# Side-chain substitutions in a minibinder against an Acinetobacter DUF2218 protein

The site on the DUF2218 domain-containing protein from Acinetobacter posed a problem of polarity. Its largely helical surface was rich in lysine, arginine and histidine, so a binder had to cover groups that interact well with water and find little hydrophobic surface in return.

Target sequence: MKSTADIFTTDAARIAKRLVNHWKHKFEIEQESSSFTIIMPEAWVLLSPQPEHLHVSIEASEEKLSHLEHVVLDHLIRMGQTPLTATWTQV

Starting minibinder sequence: GFDEVVRAFLEQFRGYPRVLRELRRQPRAVRRALRRGQRDVRREVALGRLDDRADYLSFMQEIVMTAADRLGVEDPDDYDDEALERFYRASLR

Co-folded model of the target and the binder:
Amino acid sequence: MKSTADIFTTDAARIAKRLVNHWKHKFEIEQESSSFTIIMPEAWVLLSPQPEHLHVSIEASEEKLSHLEHVVLDHLIRMGQTPLTATWTQV
Amino acid sequence: GFDEVVRAFLEQFRGYPRVLRELRRQPRAVRRALRRGQRDVRREVALGRLDDRADYLSFMQEIVMTAADRLGVEDPDDYDDEALERFYRASLR
Repeated sequence: MKSTADIFTTDAARIAKRLVNHWKHKFEIEQESSSFTIIMPEAWVLLSPQPEHLHVSIEASEEKLSHLEHVVLDHLIRMGQTPLTATWTQV
Repeated sequence: GFDEVVRAFLEQFRGYPRVLRELRRQPRAVRRALRRGQRDVRREVALGRLDDRADYLSFMQEIVMTAADRLGVEDPDDYDDEALERFYRASLR
């Protein structure tokens, strides 16, 4: 099951790099171009920075998806040191 | 000593001479931010939250980026694990 959000920020690349640095010791990180995939047990998180937003895509089981949405947003807020909001669209 | 904490923090910015110059212009603000960070590291260790290497490296990154944001400078794009390790150990002394 998949969920996506666009988080408005002009600091998307820096926030994504901070999160990748923060989690690289716990999870496998794959990079393609300017995007990062964080590979978790039975889930993955895609971070795709753009000039005015950070696009986030999460794939996980239906039971875990909502929790992971909160965990990812909480971490992005910590990495950005600023309030961020996300409206998650489940696909 | 605490001078070692300051040196270990500044080491995080190797390769960023403009940032280092700015940090060296505000030594009291740097020391104040690092006292705060040191207190937080010691608290987390006392609570048993930083026993694992991955945990304390991740936490030390947060200390660096928080201090950088407070001091009005950019933190590094990439964090060196050995430099974070030295910063952690200096903070516990």

The binder met this site through helix 4, the following loop and the start of helix 5. All structures and effects on binding were computational predictions, and none was measured. Each mutant was made from, and compared with, the best design so far, termed the reference.

## Q61E

Binder Gln61, in helix 4, hydrogen-bonded to the backbone of target Arg18 and His22 and rested against Asn21 and His22. Q61E yielded a binder predicted to grip the target about as firmly as the reference, and was not adopted. Glu61 stayed against target Asn21 and bonded to His25 but lost the backbone bonds, consistent with a carboxylate lacking the amide's hydrogen-bond donor. New contacts, including a salt bridge from binder Asp78 to target Lys17, may have offset losses here and nearby.

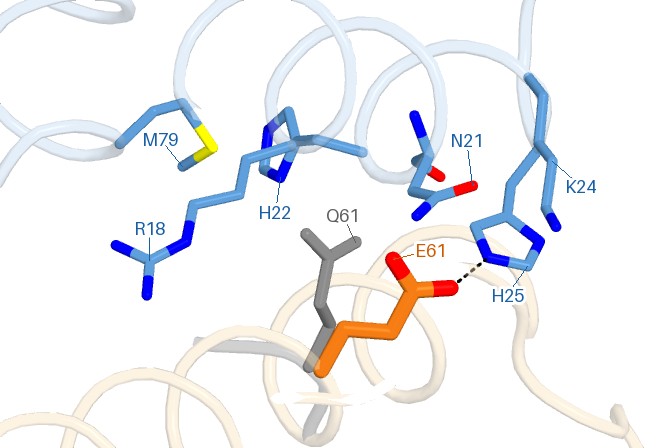
Q61E beside target Arg18, Asn21, His22 and His25, with the old side chain gray, the new one orange and target residues blue. Here and below, any dashes link polar atoms that lie close in one sampled model; some don't hold up in repeat predictions, and the text doesn't count them.

## Q61G, E62M, D69A and D81E

This mutant replaced binder Gln61 along with Glu62 (salt-bridged to target Arg78), Asp69 (salt-bridged to target Arg14 and Arg18) and Asp81 (hydrogen-bonded to target His25). Computed scoring placed it far below the reference. No reliable binding mode emerged. Removing two acids opposite arginines and putting glycine in a helix were plausible costs, but their effects could not be separated.

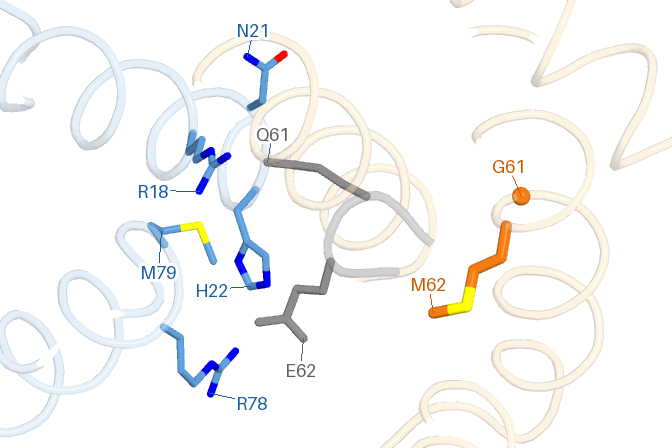
Q61G and E62M overlaid on the reference pose, near target Arg18, His22 and Arg78.

## D81A

Binder Asp81, in helix 5, made a hydrogen bond to target His25. Predicted target engagement improved with D81A, and this mutant became the reference. Ala81 only grazed that histidine. The original bond may not have repaid the cost of stripping water from a carboxylate, and alanine also tends to favor a helix.

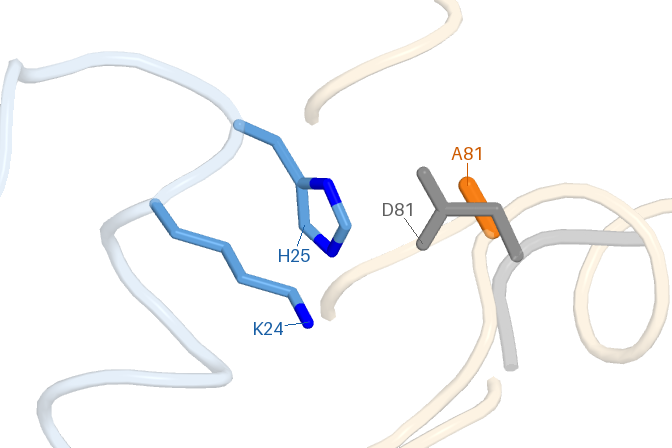
D81A beside target Lys24 and His25.

## D75N

Asp75, in the binder loop, formed a salt bridge with target Arg18. D75N yielded a binder expected to hold the target far less firmly than the reference. The mutant could not be placed with confidence. Because asparagine keeps roughly the shape of aspartate, the loss of negative charge was the likely cause.

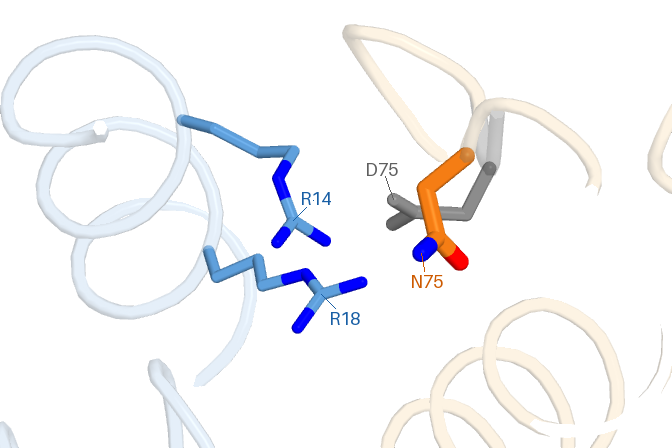
D75N overlaid on the reference pose, near target Arg14 and Arg18.

## A54V, Q61I, M65Q and D78N

Besides Gln61, these substitutions removed binder Ala54 (against target His25 and Lys26), Met65 (against target Arg18 and Met79) and Asp78 (then paired with target Lys24). The prediction ranked the mutant far below the reference. Its binding geometry was uncertain. Two β-branched residues in helix 4, lost methionine packing or the missing charge could each have contributed.

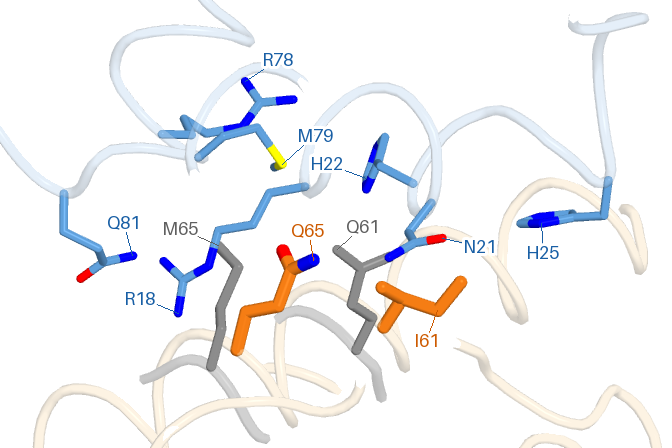
Q61I and M65Q near target Arg18, Asn21, His22 and Met79.

## S58A

Binder Ser58, in helix 4, lay against target His22 and hydrogen-bonded to its backbone. Modelled engagement improved with S58A, which was carried forward alongside D81A. Ala58 kept the packing and bonded to target His22 through its own backbone. Binder Gln61 gained a bond to the same histidine, while Glu62 lost its packing against target His22 and Met79. The hydroxyl appeared dispensable, and a small, helix-favoring side chain may have seated the histidine better.

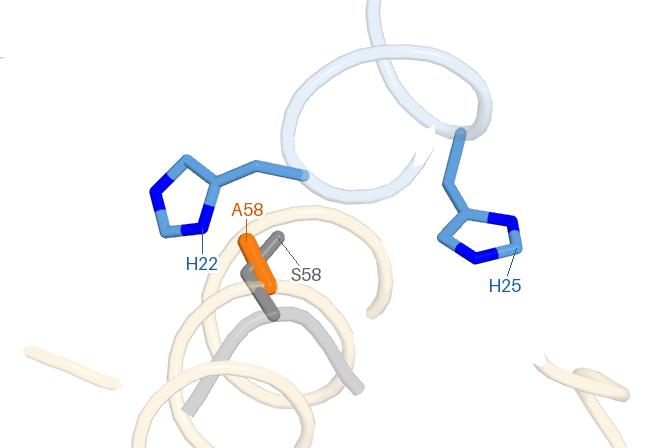
S58A beside target His22 and His25.

## F59Y, E62G, D69F and D77E

Binder Phe59 made only marginal contact with target His22, Glu62 and Asp69 paired with target arginines, and the Asp77 backbone bonded to target Asn21. Replacing all four yielded a binder predicted to grip far less firmly than the reference. No dependable complex was obtained. Lost salt bridges, a more flexible helix and added bulk were all possible causes.

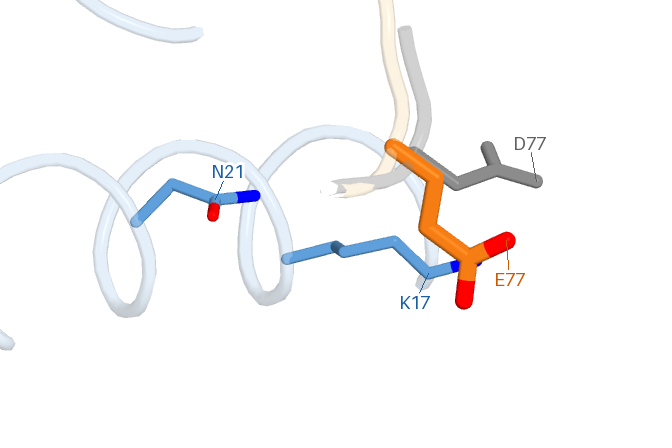
D77E overlaid on the reference pose, near target Lys17 and Asn21.

## D69Y

Binder Asp69, late in helix 4, formed salt bridges with target Arg14 and Arg18. Computed scoring put D69Y far below the reference. The prediction did not settle on a pose, leaving the tyrosine's contacts unknown. The substitution changed size as well as charge, and the aromatic ring may have been too large for this position.

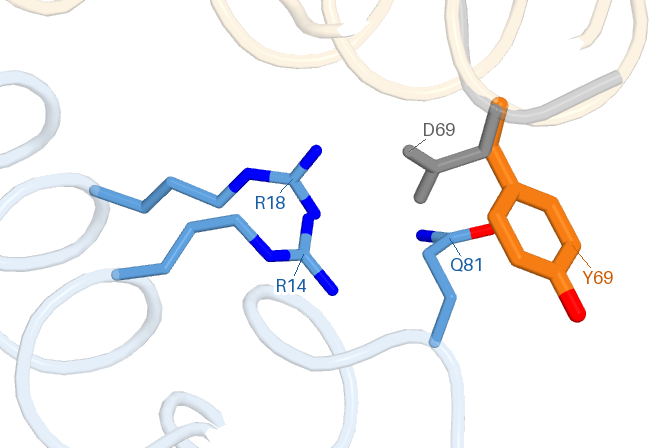
D69Y overlaid on the reference pose, near target Arg14, Arg18 and Gln81.

## E62D

Binder Glu62 reached from helix 4 to pair with target Arg78. Predicted engagement was reduced by E62D relative to the reference. Asp62 kept the salt bridge and added a hydrogen bond to target His22, but binder Ala58 and Gln61 each lost a bond to that histidine, and Gln61 no longer packed against it. The shorter acid probably disturbed the arrangement around the histidine.

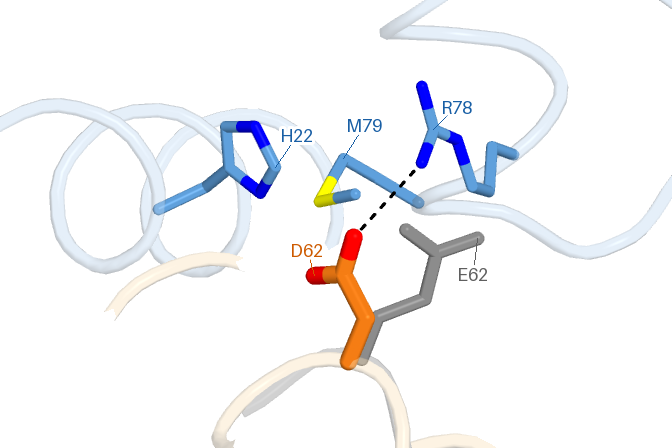
E62D among target His22, Arg78 and Met79.

## L57F, Q61S, D75N and L84F

Binder Leu57 rested on target His25, which Leu84 only brushed, while Gln61 and Asp75 held the target backbone and Arg18, respectively. The four substitutions yielded a binder modelled to grip far less firmly than the reference. The pose shifted: Phe57 stayed on target His25, Ser61 bonded to target His22, and Asn75 exchanged its salt bridge for hydrogen bonds to target Arg18, Arg78 and Gln81. Binder Ala54 came away from target His25, and Ala58 from target His22. D75N had been damaging alone and may have sufficed here.

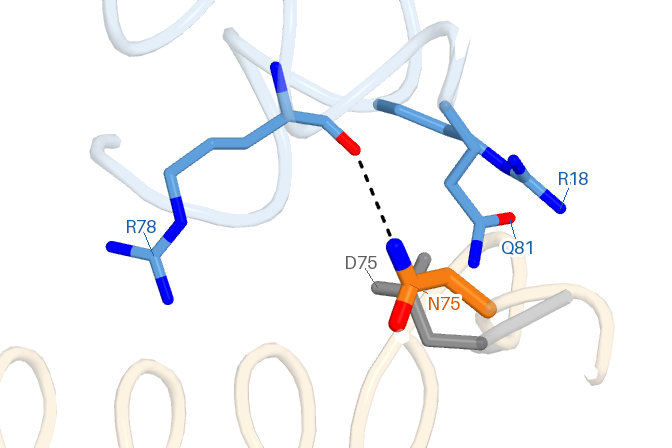
D75N near target Arg18, Arg78 and Gln81, with the reference binder overlaid on the mutant pose.

## D69R, D75E, D78F and R89L

Binder Asp69 and Asp75 both paired with target Arg18, Asp78 lightly touched target Asn21 and Lys24, and Arg89 had no persistent contact. The calculation placed this mutant far below the reference. It gave no trustworthy pose. Putting an arginine opposite target arginines probably introduced repulsion, although that substitution was not tested alone.

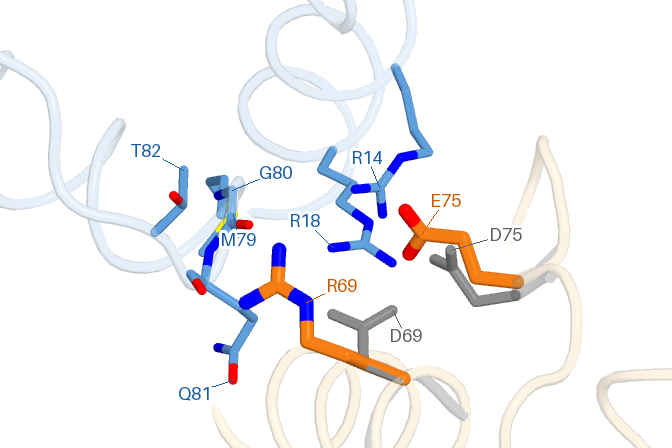
D69R and D75E overlaid on the reference pose, near target Arg14, Arg18 and Gln81.

## A54I, D77F, D78R and L84V

Binder Ala54 sat against target His25 and Lys26, the Asp77 backbone bonded to target Asn21, and Asp78 and Leu84 made glancing contacts. Computed engagement fell far below that of the reference with these substitutions. The mutant's placement was unresolved. Crowding at position 54 or a less acidic loop facing target lysines could have been responsible.

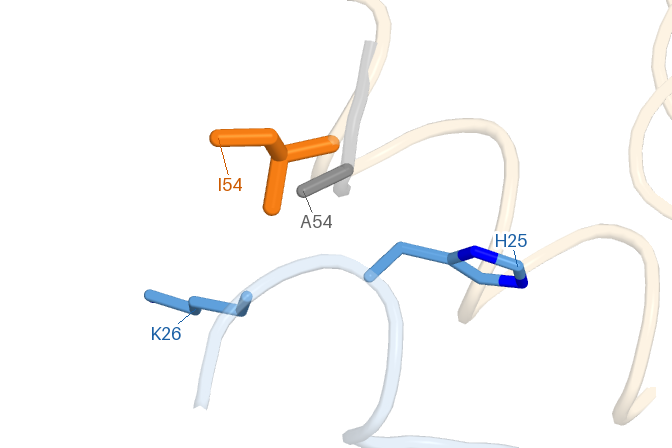
A54I overlaid on the reference pose, beside target His25 and Lys26.

## Q61D

Binder Gln61 bonded to the target backbone at Arg18 and His22 and to the His22 side chain, and packed against Asn21 and His22. Q61D yielded a binder predicted to grip less firmly than the reference. Asp61 bonded to target His22 and His25 but lost the backbone bonds and packing, and binder Tyr79 lost its bond to target Asn21. Since glutamate had been tolerated in the starting design, shorter reach was a likelier cause than charge.

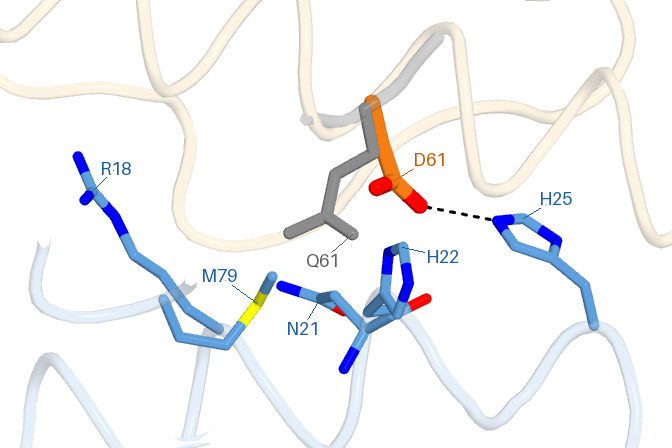
Q61D near target Arg18, Asn21, His22 and His25.

## M65W

Binder Met65, in helix 4, lay against target Arg18 and Met79. Scoring of the modelled M65W complex placed it far below the reference. No well-defined binding mode remained. A rigid indole probably could not fit the space occupied by the slender, flexible methionine.

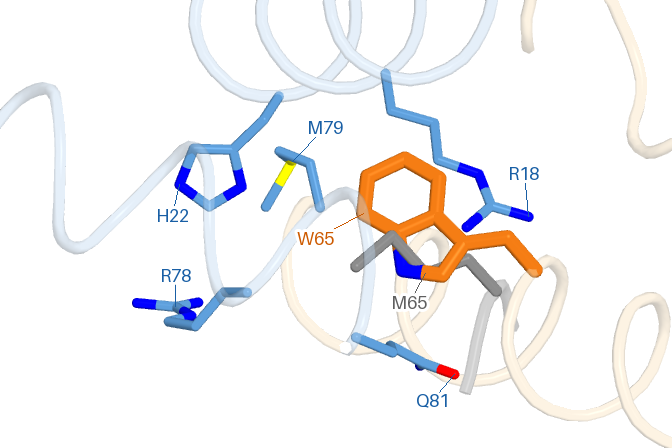
M65W near target Arg18, His22, Met79 and Gln81.

## D40S, L47R, D69S and E74P

Binder Asp40 and Leu47 in helix 3 and Glu74 in the loop had no lasting target contacts, whereas Asp69 paired with target Arg14 and Arg18. Predicted engagement improved over the reference, and all four substitutions were carried forward. Ser69 merely brushed target Gln81, and the other three still made no steady contact. Binder Glu62 regained packing against target His22 and Met79, while Gln61 and Thr66 lost hydrogen bonds to target His22 and Gln81, respectively.

These contacts did not explain the gain. Proline may have stiffened the loop, but no single substitution could be credited. The Asp69 salt bridges were dispensable in this background, which supported bulk as the problem with D69Y.

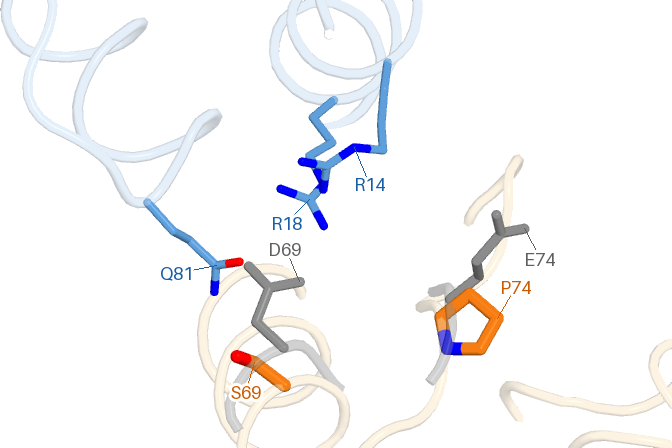
D69S and E74P near target Arg14, Arg18 and Gln81.

## R36E, D55E, Q61S and A81P

Binder Arg36 had no stable target contact, Asp55 and Ala81 grazed target Lys26 and His25, respectively, and Gln61 still bonded to the target backbone. Substituting them yielded a binder expected to grip far less firmly than the reference. Its position on the target was uncertain. Shortening residue 61 was a plausible contributor, given Q61D, though the other changes could not be excluded.

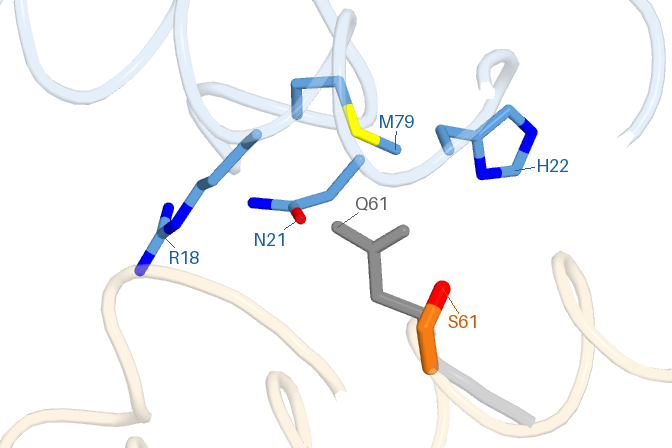
Q61S overlaid on the reference pose, near target Arg18, Asn21 and His22.

## The design carrying D40S, L47R, S58A, D69S, E74P and D81A

The best design combined these six substitutions. It was predicted to bind far better than the starting design, with a confidently modelled interface.

Final sequence: GFDEVVRAFLEQFRGYPRVLRELRRQPRAVRRALRRGQRSVRREVARGRLDDRADYLAFMQEIVMTAASRLGVPDPDDYDAEALERFYRASLR

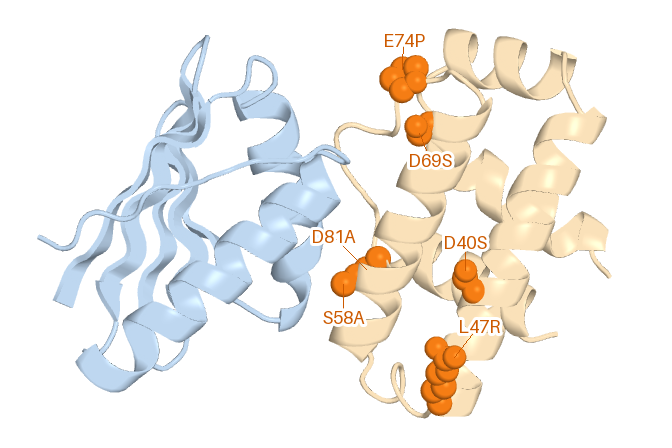
The final complex, with the target pale blue, the binder pale orange and side chains that differ from the start as orange spheres.

## What the predictions favored

Binder helix 4 carried the center of the interface. The predictions favored alanine at 58 against target His22, the reach of glutamine at 61 (glutamate was comparable), glutamate over aspartate at 62 opposite target Arg78, and flexible methionine at 65 against target Arg18, Met79 and Gln81. Binder Ala54 and Leu57 covered target His25, although neither was varied alone.

In the binder loop, the clearest preference was for charged Asp75 opposite target Arg18. Binder Asp78 paired with target Lys17, and the backbones of Asp77 and Tyr79 held target Asn21, with Tyr79 also bonding to target Lys24.

The predictions disfavored large aromatic residues at binder positions 65 and 69, shortened side chains at 61 and 62, and loss of charge at 75. Even on this polar site, they did not reward every polar contact: alanine was preferred to hydrogen-bonding side chains at 58 and 81, and a small, neutral serine was accommodated at 69.